A phenylalanine on the face of a helix is the landmark of this site on the target, a bacterial Stage 0 sporulation protein A homolog. Isoleucines on the same helix extend the nonpolar surface, with charged and polar side chains around them and a proline-containing loop alongside.

Target sequence: MEQPKTVLIVEDEKNIVDILRFNLQREGYQTAEAYDGEEGLEKARTADPDLILLDVMLPKMNGFDVCRQLREAGSSVPVIILTAREEEADKVFGLEIGADDYITKPFSMRELLARVSANIRRTAMAAAAAAAASSSAMPVAGDLSINTDSHQVFRAGQAIDLTQREYELLTFLASHPNKVYSRVDLMEQVWNYGYVGDDVRTVDVTVRRLREKIEVDPANPVFILTRRGAGYYFAV

The starting design is a helical minibinder of 82 residues: GAEELTREIADYLRELIGGMSEEEASRKLAENYEKLKELGERVAEEEGVPEELRAIILQFKDIPPELTEDARRDAWELVRRQ

Folding the sequences together gives this model.
């Protein structure tokens, strides 16, 4: 019997937690709940969640700091930020918080559940592929190398810490070298979101963050390139 | 109390959308958003309301009417099962 996936809800408003818990449990998830950032960080360790829904405005420790500390501790668990404003969403994507996606409040429950499902499914597929691949190392250009069994990326022998989404974007592009993918393609193939008019800026932000981590000069990339007007590709 | 509020909400929904198709019920609930929001405000202060009903009705308090399609469908489903 497959074990149900666990979603950690980090949100200080009890009514919102109650809404989320019920809807997630009805979809077959287990839930853990935290009502402030410090509790959220602690439960991210102890509950071993498959995904974290993380509000920005939290008592004790805001969601940006929670996400940043999780990533500094080496966690690659999918994080979806819940934010009240578009400007805060820009900070999430542009300030290297390490979140995988965001949802602005107020939100459609259907949209939230779809993003949760997609992020969890993507992580499960990546883990299954790694297990099935035995011990293959993916050859890449230059001094960049990828160990798909351990989900580790190295630049000139130095380990590079990538979020789940950054790793998936890199490995997807690198496994199809020199093939151009549009932002819509990448949302579908990497984020596994259907085309619904979602903000494809998630792709752009993830590409920028990935470049900052793997490129010698992110302003003049040599691995992840842009084909103006068409999309992104991995150059070999 | 919670029992009285639960019964009031259940009776209201049954009277408002009982026997309707999902589409008709959704439209009717949207037309009555202000009342549903009021019920959500009362439910927010009452822990004894059953979890499913509570989770559905709270959405009308905290989510704008144009984004409540799922809550409206859930309310219709709840009435249909009764």
């Amino acid at each position: 019997m497959e074990q149900p996936k666990t979603v950690l809800i980090v949100e200080d408003e009890k009514n919102i937690v109650d809404i989320l818990r019920f809807n997630l449990q009805r979809e077959g998830y287990q839930t853990a709940e935290a009502y402030d950032g410090e509790e959220g960080l602690e439960k991210a360790r102890t509950a071993d969640p498959d995904l974290i829904l993380l509000d920005v405005m939290l008592p004790k420790m805001n969601g940006f700091d929670v996400c940043r500390q999780l990533r500094e501790a080496g966690s690659s668990v999918p994080v979806i930020i819940l934010t009240a404003r578009e400007e805060e969403a820009d900070k999430v994507f542009g300030l290297e918080i390490g979140a995988d996606d965001y949802i602005t409040k107020p939100f459609s429950m259907r949209e939230l559940l779809a993003r949760v499902s997609a992020n969890i499914r993507r992580t499960a597929m990546a883990a299954a592929a790694a297990a099935a691949a035995s011990s293959s190392a993916m050859p890449v250009a230059g001094d960049l190398s990828i160990n798909t069994d351990s989900h580790q990326v190295f630049r000139a022998g130095q380990a590079i810490d990538l979020t789940q989404r950054e790793y998936e974007l890199l490995t997807f592009l690198a496994s199809h070298p020199n093939k151009v993918y549009s932002r819509v393609d990448l949302m579908e193939q990497v984020w596994n979101y259907g085309y619904v008019g979602d903000d494809v800026r998630t792709v752009d932000v993830t590409v920028r963050r990935l470049r900052e981590k793997i490129e010698v000069d992110p302003a003049n990339p040599v691995f992840i390139l842009t084909r103006r007007g068409a999309g992104y590709y991995f150059a070999v | 109390g919670a029992e009285e509020l639960t019964r009031e909400i259940a009776d209201y929904l049954r009277e408002l959308i009982g026997g309707m198709s999902e589409e008709e019920a959704s439209r009717k609930l949207a037309e009555n958003y202000e009342k549903l929001k009021e019920l959500g405000e009362r439910v927010a202060e009452e822990e004894g309301v059953p979890e499913e009903l509570r989770a559905i009705i709270l959405q009308f308090k905290d989510i704008p009417p144009e984004l409540t399609e799922d809550a409206r469908r859930d309310a219709w489903e709840l009435v249909r099962r009764q």

The binder's third helix lies against the target's Phe22, Ile19 and Asn15, while the following loop and fourth helix reach the target's Pro106 to Arg110. All structures and outcomes here are computed, so a prediction decides how each candidate fares, and nothing is measured. Each candidate is made from the current lead, the best design so far, and compared with it.

The first candidate puts asparagine in place of Leu58, a third-helix residue of the binder that rests against the target's Asn15 and Ile19. With this mutation, the binder is predicted to bind the target far less readily. No reliable placement on the target emerges, so there are no new contacts to read. Asparagine is close to leucine in size but polar, which suggests that the spot beside Ile19 needs a nonpolar side chain.

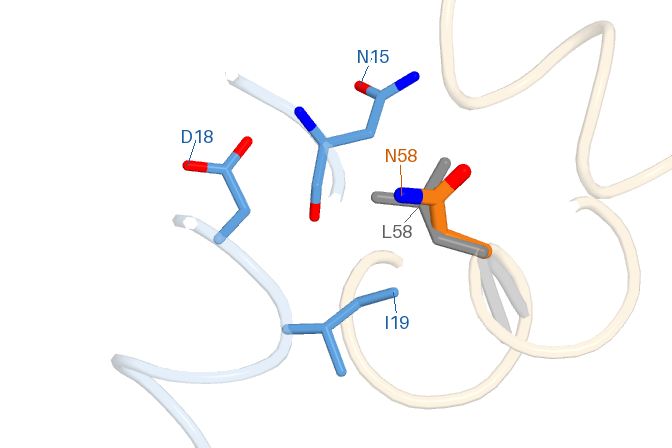
Asparagine in place of Leu58, overlaid on the earlier pose, with the old side chain gray, the new one orange and the target's Asn15, Asp18 and Ile19 blue. Each close-up shows one of several predicted models, with close polar atoms joined by dashes; a bond that most other predictions lack is treated as absent in the text.

Next comes aspartate in place of Glu69, which sits on the binder's fourth helix and has no steady contact with the target. The mutation likely leaves predicted binding neither tighter nor looser, and it is not kept. Asp69 has no steady partner either. Shortening an unengaged side chain while keeping its charge presumably changes little.

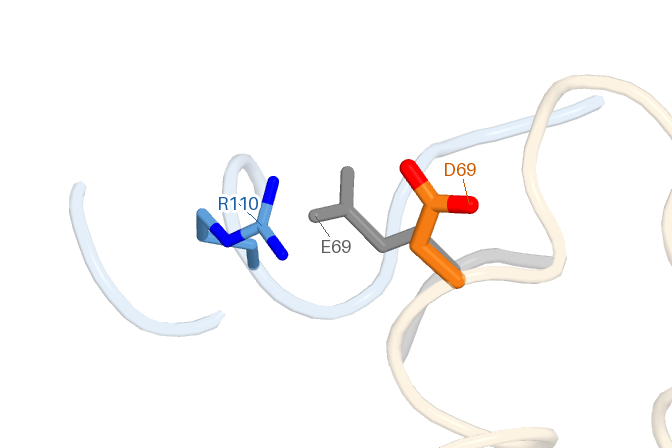
Aspartate in place of Glu69, with the target's Arg110.

A paired candidate has alanine in place of Leu58 and methionine in place of Leu67. The binder's Leu58 covers the target's Asn15 and Ile19, and its loop residue Leu67 leans on the target's Pro106 and Phe107. Carrying both mutations, the design is expected to be a far weaker binder than the current lead. Its position on the target becomes uncertain. Alanine removes most of a nonpolar side chain and methionine trades a branched one for a flexible one, but this candidate alone cannot divide the blame.

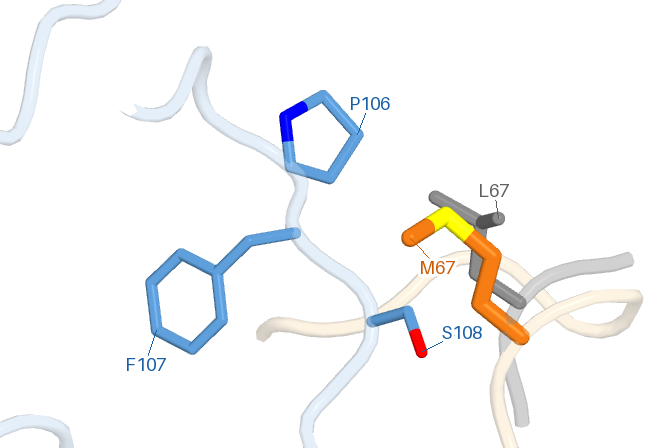
Methionine in place of Leu67, with the target's Pro106, Phe107 and Ser108.

Another pair is tryptophan in place of Glu52 and asparagine in place of Asp74. On the binder's third helix, Glu52 touches the target's Phe22, and on the fourth, Asp74 forms a salt bridge with the target's Arg26. So changed, the binder is modelled as binding far less readily, with no dependable arrangement of the complex. Tryptophan may crowd Phe22, and neutral asparagine cannot keep the salt bridge. Either or both could be responsible.

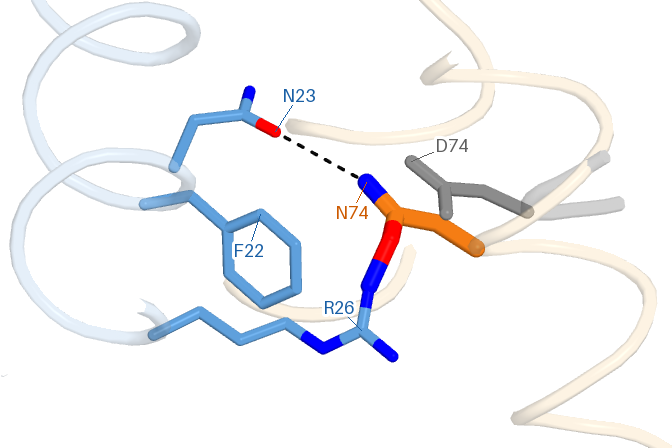
Asparagine in place of Asp74, with the target's Phe22, Asn23 and Arg26.

Alanine in place of Leu58 now appears alone, at the binder's contact with the target's Asn15 and Ile19. By prediction, it makes the design a far looser binder than the current lead, again without a settled position. This mutation is therefore enough to account for the loss in the earlier pair, and the effect of methionine at binder position 67 stays unknown. Alanine is nonpolar and suits a helix, so the likely problem is that it is too small to fill the space.

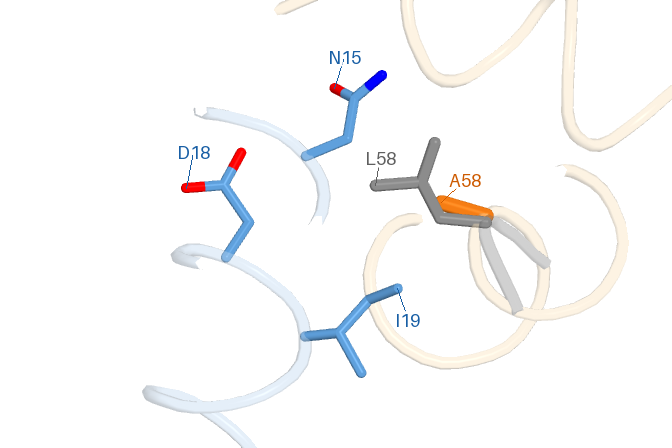
Alanine in place of Leu58, overlaid on the earlier pose, with the target's Asn15, Asp18 and Ile19.

The next candidate has histidine in place of Arg54 and valine in place of Gln59, both on the binder's third helix. Arg54 forms a salt bridge with the target's Asp18 and a hydrogen bond with its Asn15, while lying near the like charge of its Lys14. Gln59 rests on the target's Ile19. Carrying the pair, the binder is predicted to be far weaker, and it cannot be placed with confidence. Histidine is shorter than arginine and mostly neutral, so it probably gives up the salt bridge, while valine's branching near the backbone is less comfortable in a helix. Their effects cannot be separated.

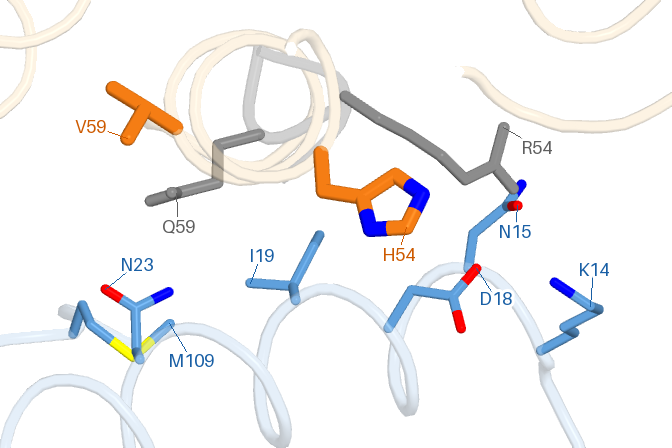
Histidine in place of Arg54 and valine in place of Gln59, overlaid on the earlier pose, with target residues including Lys14, Asn15, Asp18 and Ile19.

Lysine in place of Leu58 comes together with glutamate in place of Asp74. The binder's leucine meets the target's Asn15 and Ile19, and its aspartate pairs with the target's Arg26. The binder is now expected to bind far less readily, and no trustworthy complex results. Glutamate preserves a charge, whereas lysine introduces one beside Ile19. Given the single mutations at binder position 58, lysine is the likelier cause, though it is not tested alone.

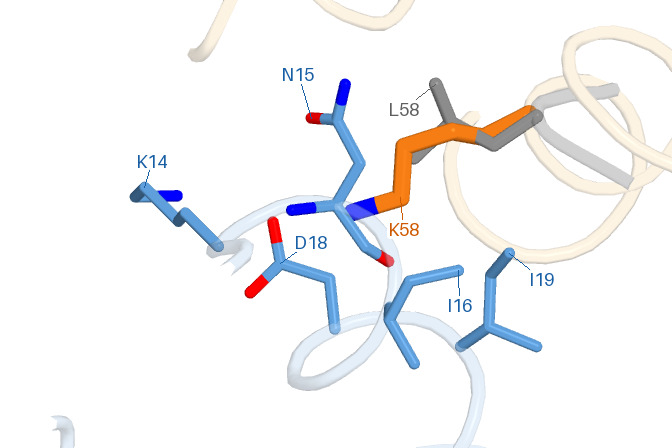
Lysine in place of Leu58, overlaid on the earlier pose, with the target's Lys14, Asn15, Ile16, Asp18 and Ile19.

The following candidate puts tryptophan in place of both Glu52 and Leu67, binder residues that touch the target's Phe22 and its Pro106 and Phe107, respectively. Together the mutations make the computed binding far looser. The binder has no well-defined position, so contacts cannot explain the loss, although the large rings may fit poorly. Both candidates with tryptophan at position 52 fare badly, which casts suspicion on it without isolating it.

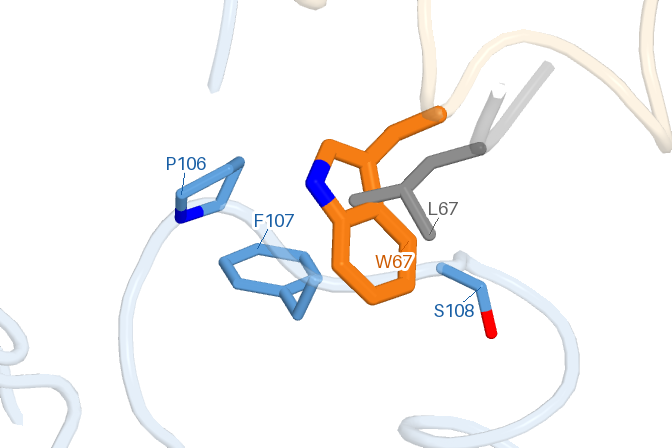
Tryptophan in place of Leu67, with the target's Pro106, Phe107 and Ser108.

Tyrosine in place of Asp62 alters the end of the binder's third helix, where the aspartate touches only the target's Ile16. Carrying it, the design is predicted to be a far stronger binder, and it becomes the current lead. Tyr62 lies against the target's Glu13, Asn15, Ile16 and Ile19, and forms hydrogen bonds with Glu13 and Asn15. The binder's Leu67 also gains contact with the target's Ser108. Tyrosine seems to suit this mixed surface, with a ring to cover the isoleucines and a hydroxyl for polar partners. Removing a negative charge near Glu13 may help too.

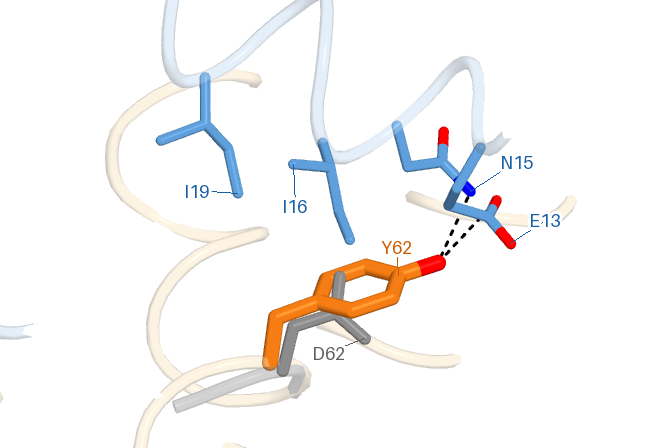
Tyrosine in place of Asp62, with the target's Glu13, Asn15, Ile16 and Ile19.

With Tyr62 carried forward, the next mutation is serine in place of Ala44, on the binder's second helix, where alanine only grazes the target's Asn15. The binder is modelled as binding about as before, and the current lead stands. Ser44 likewise just brushes Asn15, so a small side chain seems to fit with or without a hydroxyl. Elsewhere, the binder's Glu51 loses contact with the target's Phe22 and the binder's Arg73 nears the target's Arg26, at no evident cost.

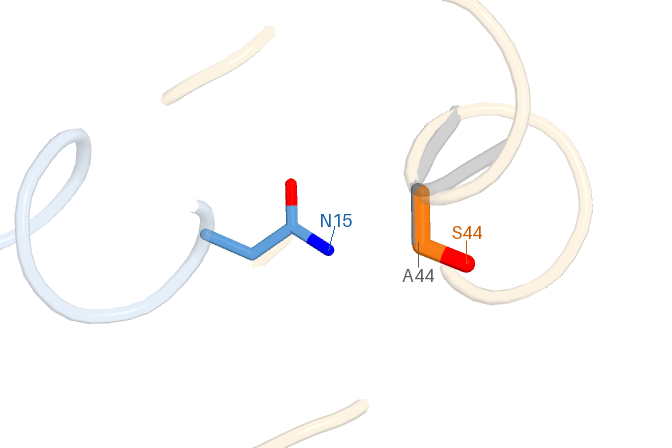
Serine in place of Ala44, with the target's Asn15.

Leucine in place of Ala44 brings a larger side chain to the same glancing contact with the target's Asn15. This likely makes the design a far looser binder, according to the prediction. Leu44 now presses against Asn15, and the binder's Glu51 again leaves the target's Phe22. Since that departure also occurs with serine, bulk is the better explanation. Leucine may crowd an asparagine already engaged by the binder's Arg54, Leu58 and Tyr62, so an added contact need not be a gain.

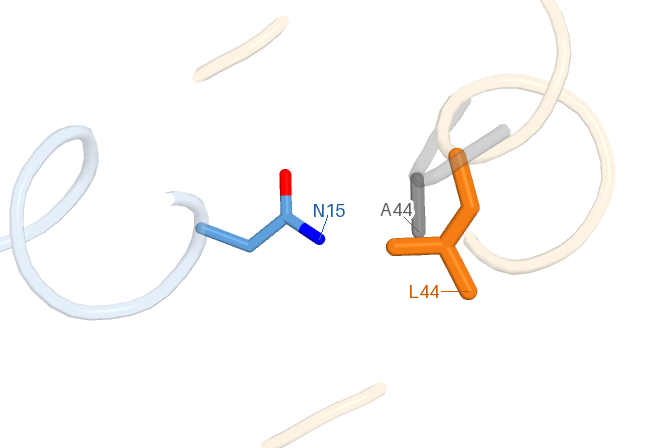
Leucine in place of Ala44, with the target's Asn15.

Tryptophan in place of Asp70 changes the binder's fourth helix. In the current lead, Asp70 sits against the target's Arg110, forming a salt bridge with its side chain and a hydrogen bond with its backbone. Carrying tryptophan, the binder is expected to be far weaker. Trp70 touches the target's Arg110 and Leu113 but makes neither polar interaction, and the added nonpolar contact apparently cannot compensate. The binder's Glu51 also loses the target's Phe22, and the binder's Arg73 is no longer near the like charge of Arg110.

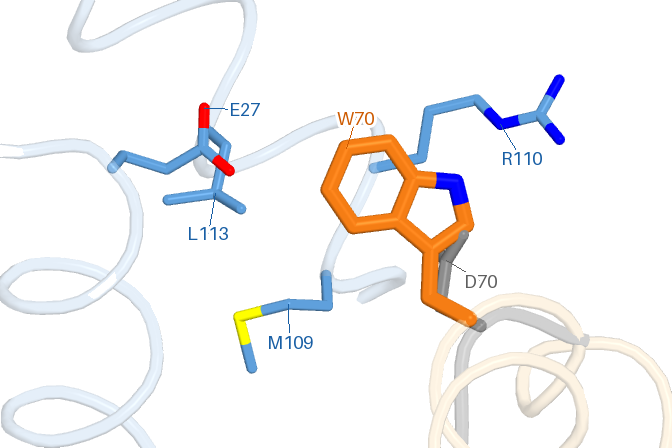
Tryptophan in place of Asp70, with the target's Glu27, Met109, Arg110 and Leu113.

Another candidate combines phenylalanine in place of Glu51 with glutamate in place of Asp74. Glu51, on the binder's third helix, forms a salt bridge with the target's Arg21 and touches its Phe22, while Asp74 pairs with the target's Arg26. The binder is now predicted to bind more readily, and both mutations pass into the current lead. Phe51 gives up the salt bridge and lies against the target's Asp18, Arg21 and Phe22. Glu74 keeps the bridge to Arg26 and also rests against that residue and Phe22. The binder's Glu47 and Ile56 gain contact with the target's Lys14 and Phe22, respectively, while its Arg73 approaches the like charge of Arg26. Fuller enclosure of Phe22 is a plausible reason for the gain, but neither mutation can take the credit alone.

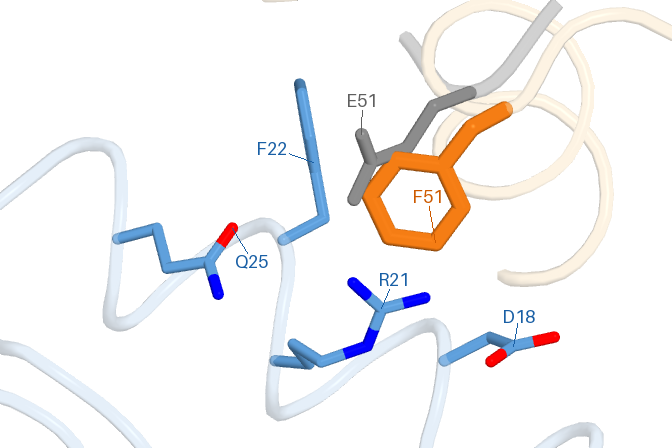
Phenylalanine in place of Glu51, with the target's Asp18, Arg21, Phe22 and Gln25.

Methionine in place of Ile63 falls in the binder's loop after the third helix, where isoleucine scarcely reaches the target's Phe107. The mutation leaves modelled binding neither tighter nor looser, and it is not kept. Met63 does settle against Phe107, and the binder's Leu67 picks up contact with the target's Pro106. These added contacts bring no clear benefit, and the structure does not show why.

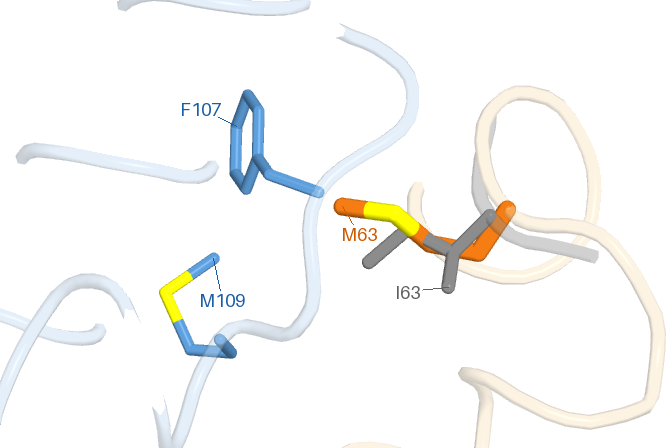
Methionine in place of Ile63, with the target's Phe107 and Met109.

Aspartate in place of Glu52 is paired with glutamate in place of Leu58. The binder's Glu52 touches the target's Phe22, and its Leu58 still covers the target's Asn15 and Ile19. Carrying these mutations, the design is predicted to be a far weaker binder than the current lead, with no reliable placement. A charge beside Ile19 and near the target's Asp18 is the likely trouble, in keeping with every other replacement of Leu58, though the shorter side chain at position 52 may contribute.

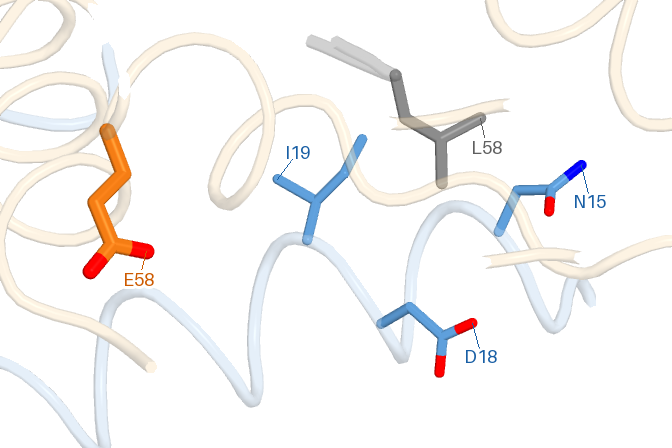
Glutamate in place of Leu58, overlaid on the earlier pose, with the target's Asn15, Asp18 and Ile19.

The best design overall has phenylalanine in place of Glu51, tyrosine in place of Asp62 and glutamate in place of Asp74: GAEELTREIADYLRELIGGMSEEEASRKLAENYEKLKELGERVAEEEGVPFELRAIILQFKYIPPELTEDARREAWELVRRQ

It is predicted to bind far better than the starting design, and its interface is modelled with confidence.

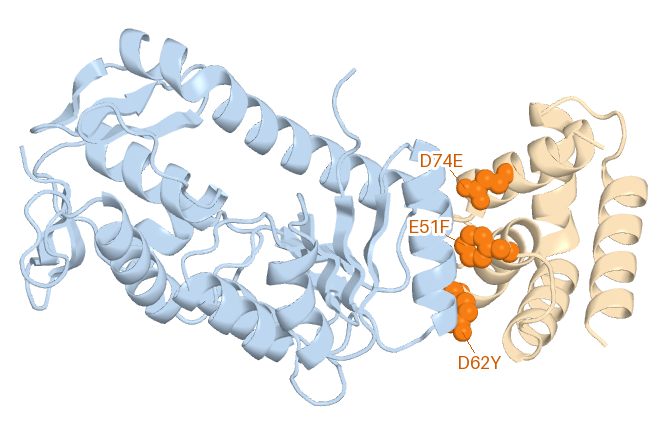
The whole final complex, with the target pale blue, the binder pale orange and the side chains that differ from the start as orange spheres.

Against this target, the predictions favor a binder that covers the target's Ile16, Ile19 and Phe22 while satisfying the polar residues around them. The clearest evidence is for leucine at binder position 58 against Ile19, tyrosine at 62 spanning the isoleucines and the target's Glu13 and Asn15, and aspartate at 70 holding the target's Arg110. Phenylalanine at 51 and glutamate at 74 are favored as a pair around Phe22, with the glutamate also bridging to the target's Arg26. The binder's Glu52, Arg54, Gln59 and Leu67 are sensible to retain, although they are only ever changed alongside another mutation. Aspartate at binder position 69, methionine at 63 and serine at 44 are tolerated without gain. The predictions disfavor a small, polar or charged residue at 58, leucine-sized bulk at 44, and trading the salt bridge and hydrogen bond at 70 for a large aromatic ring.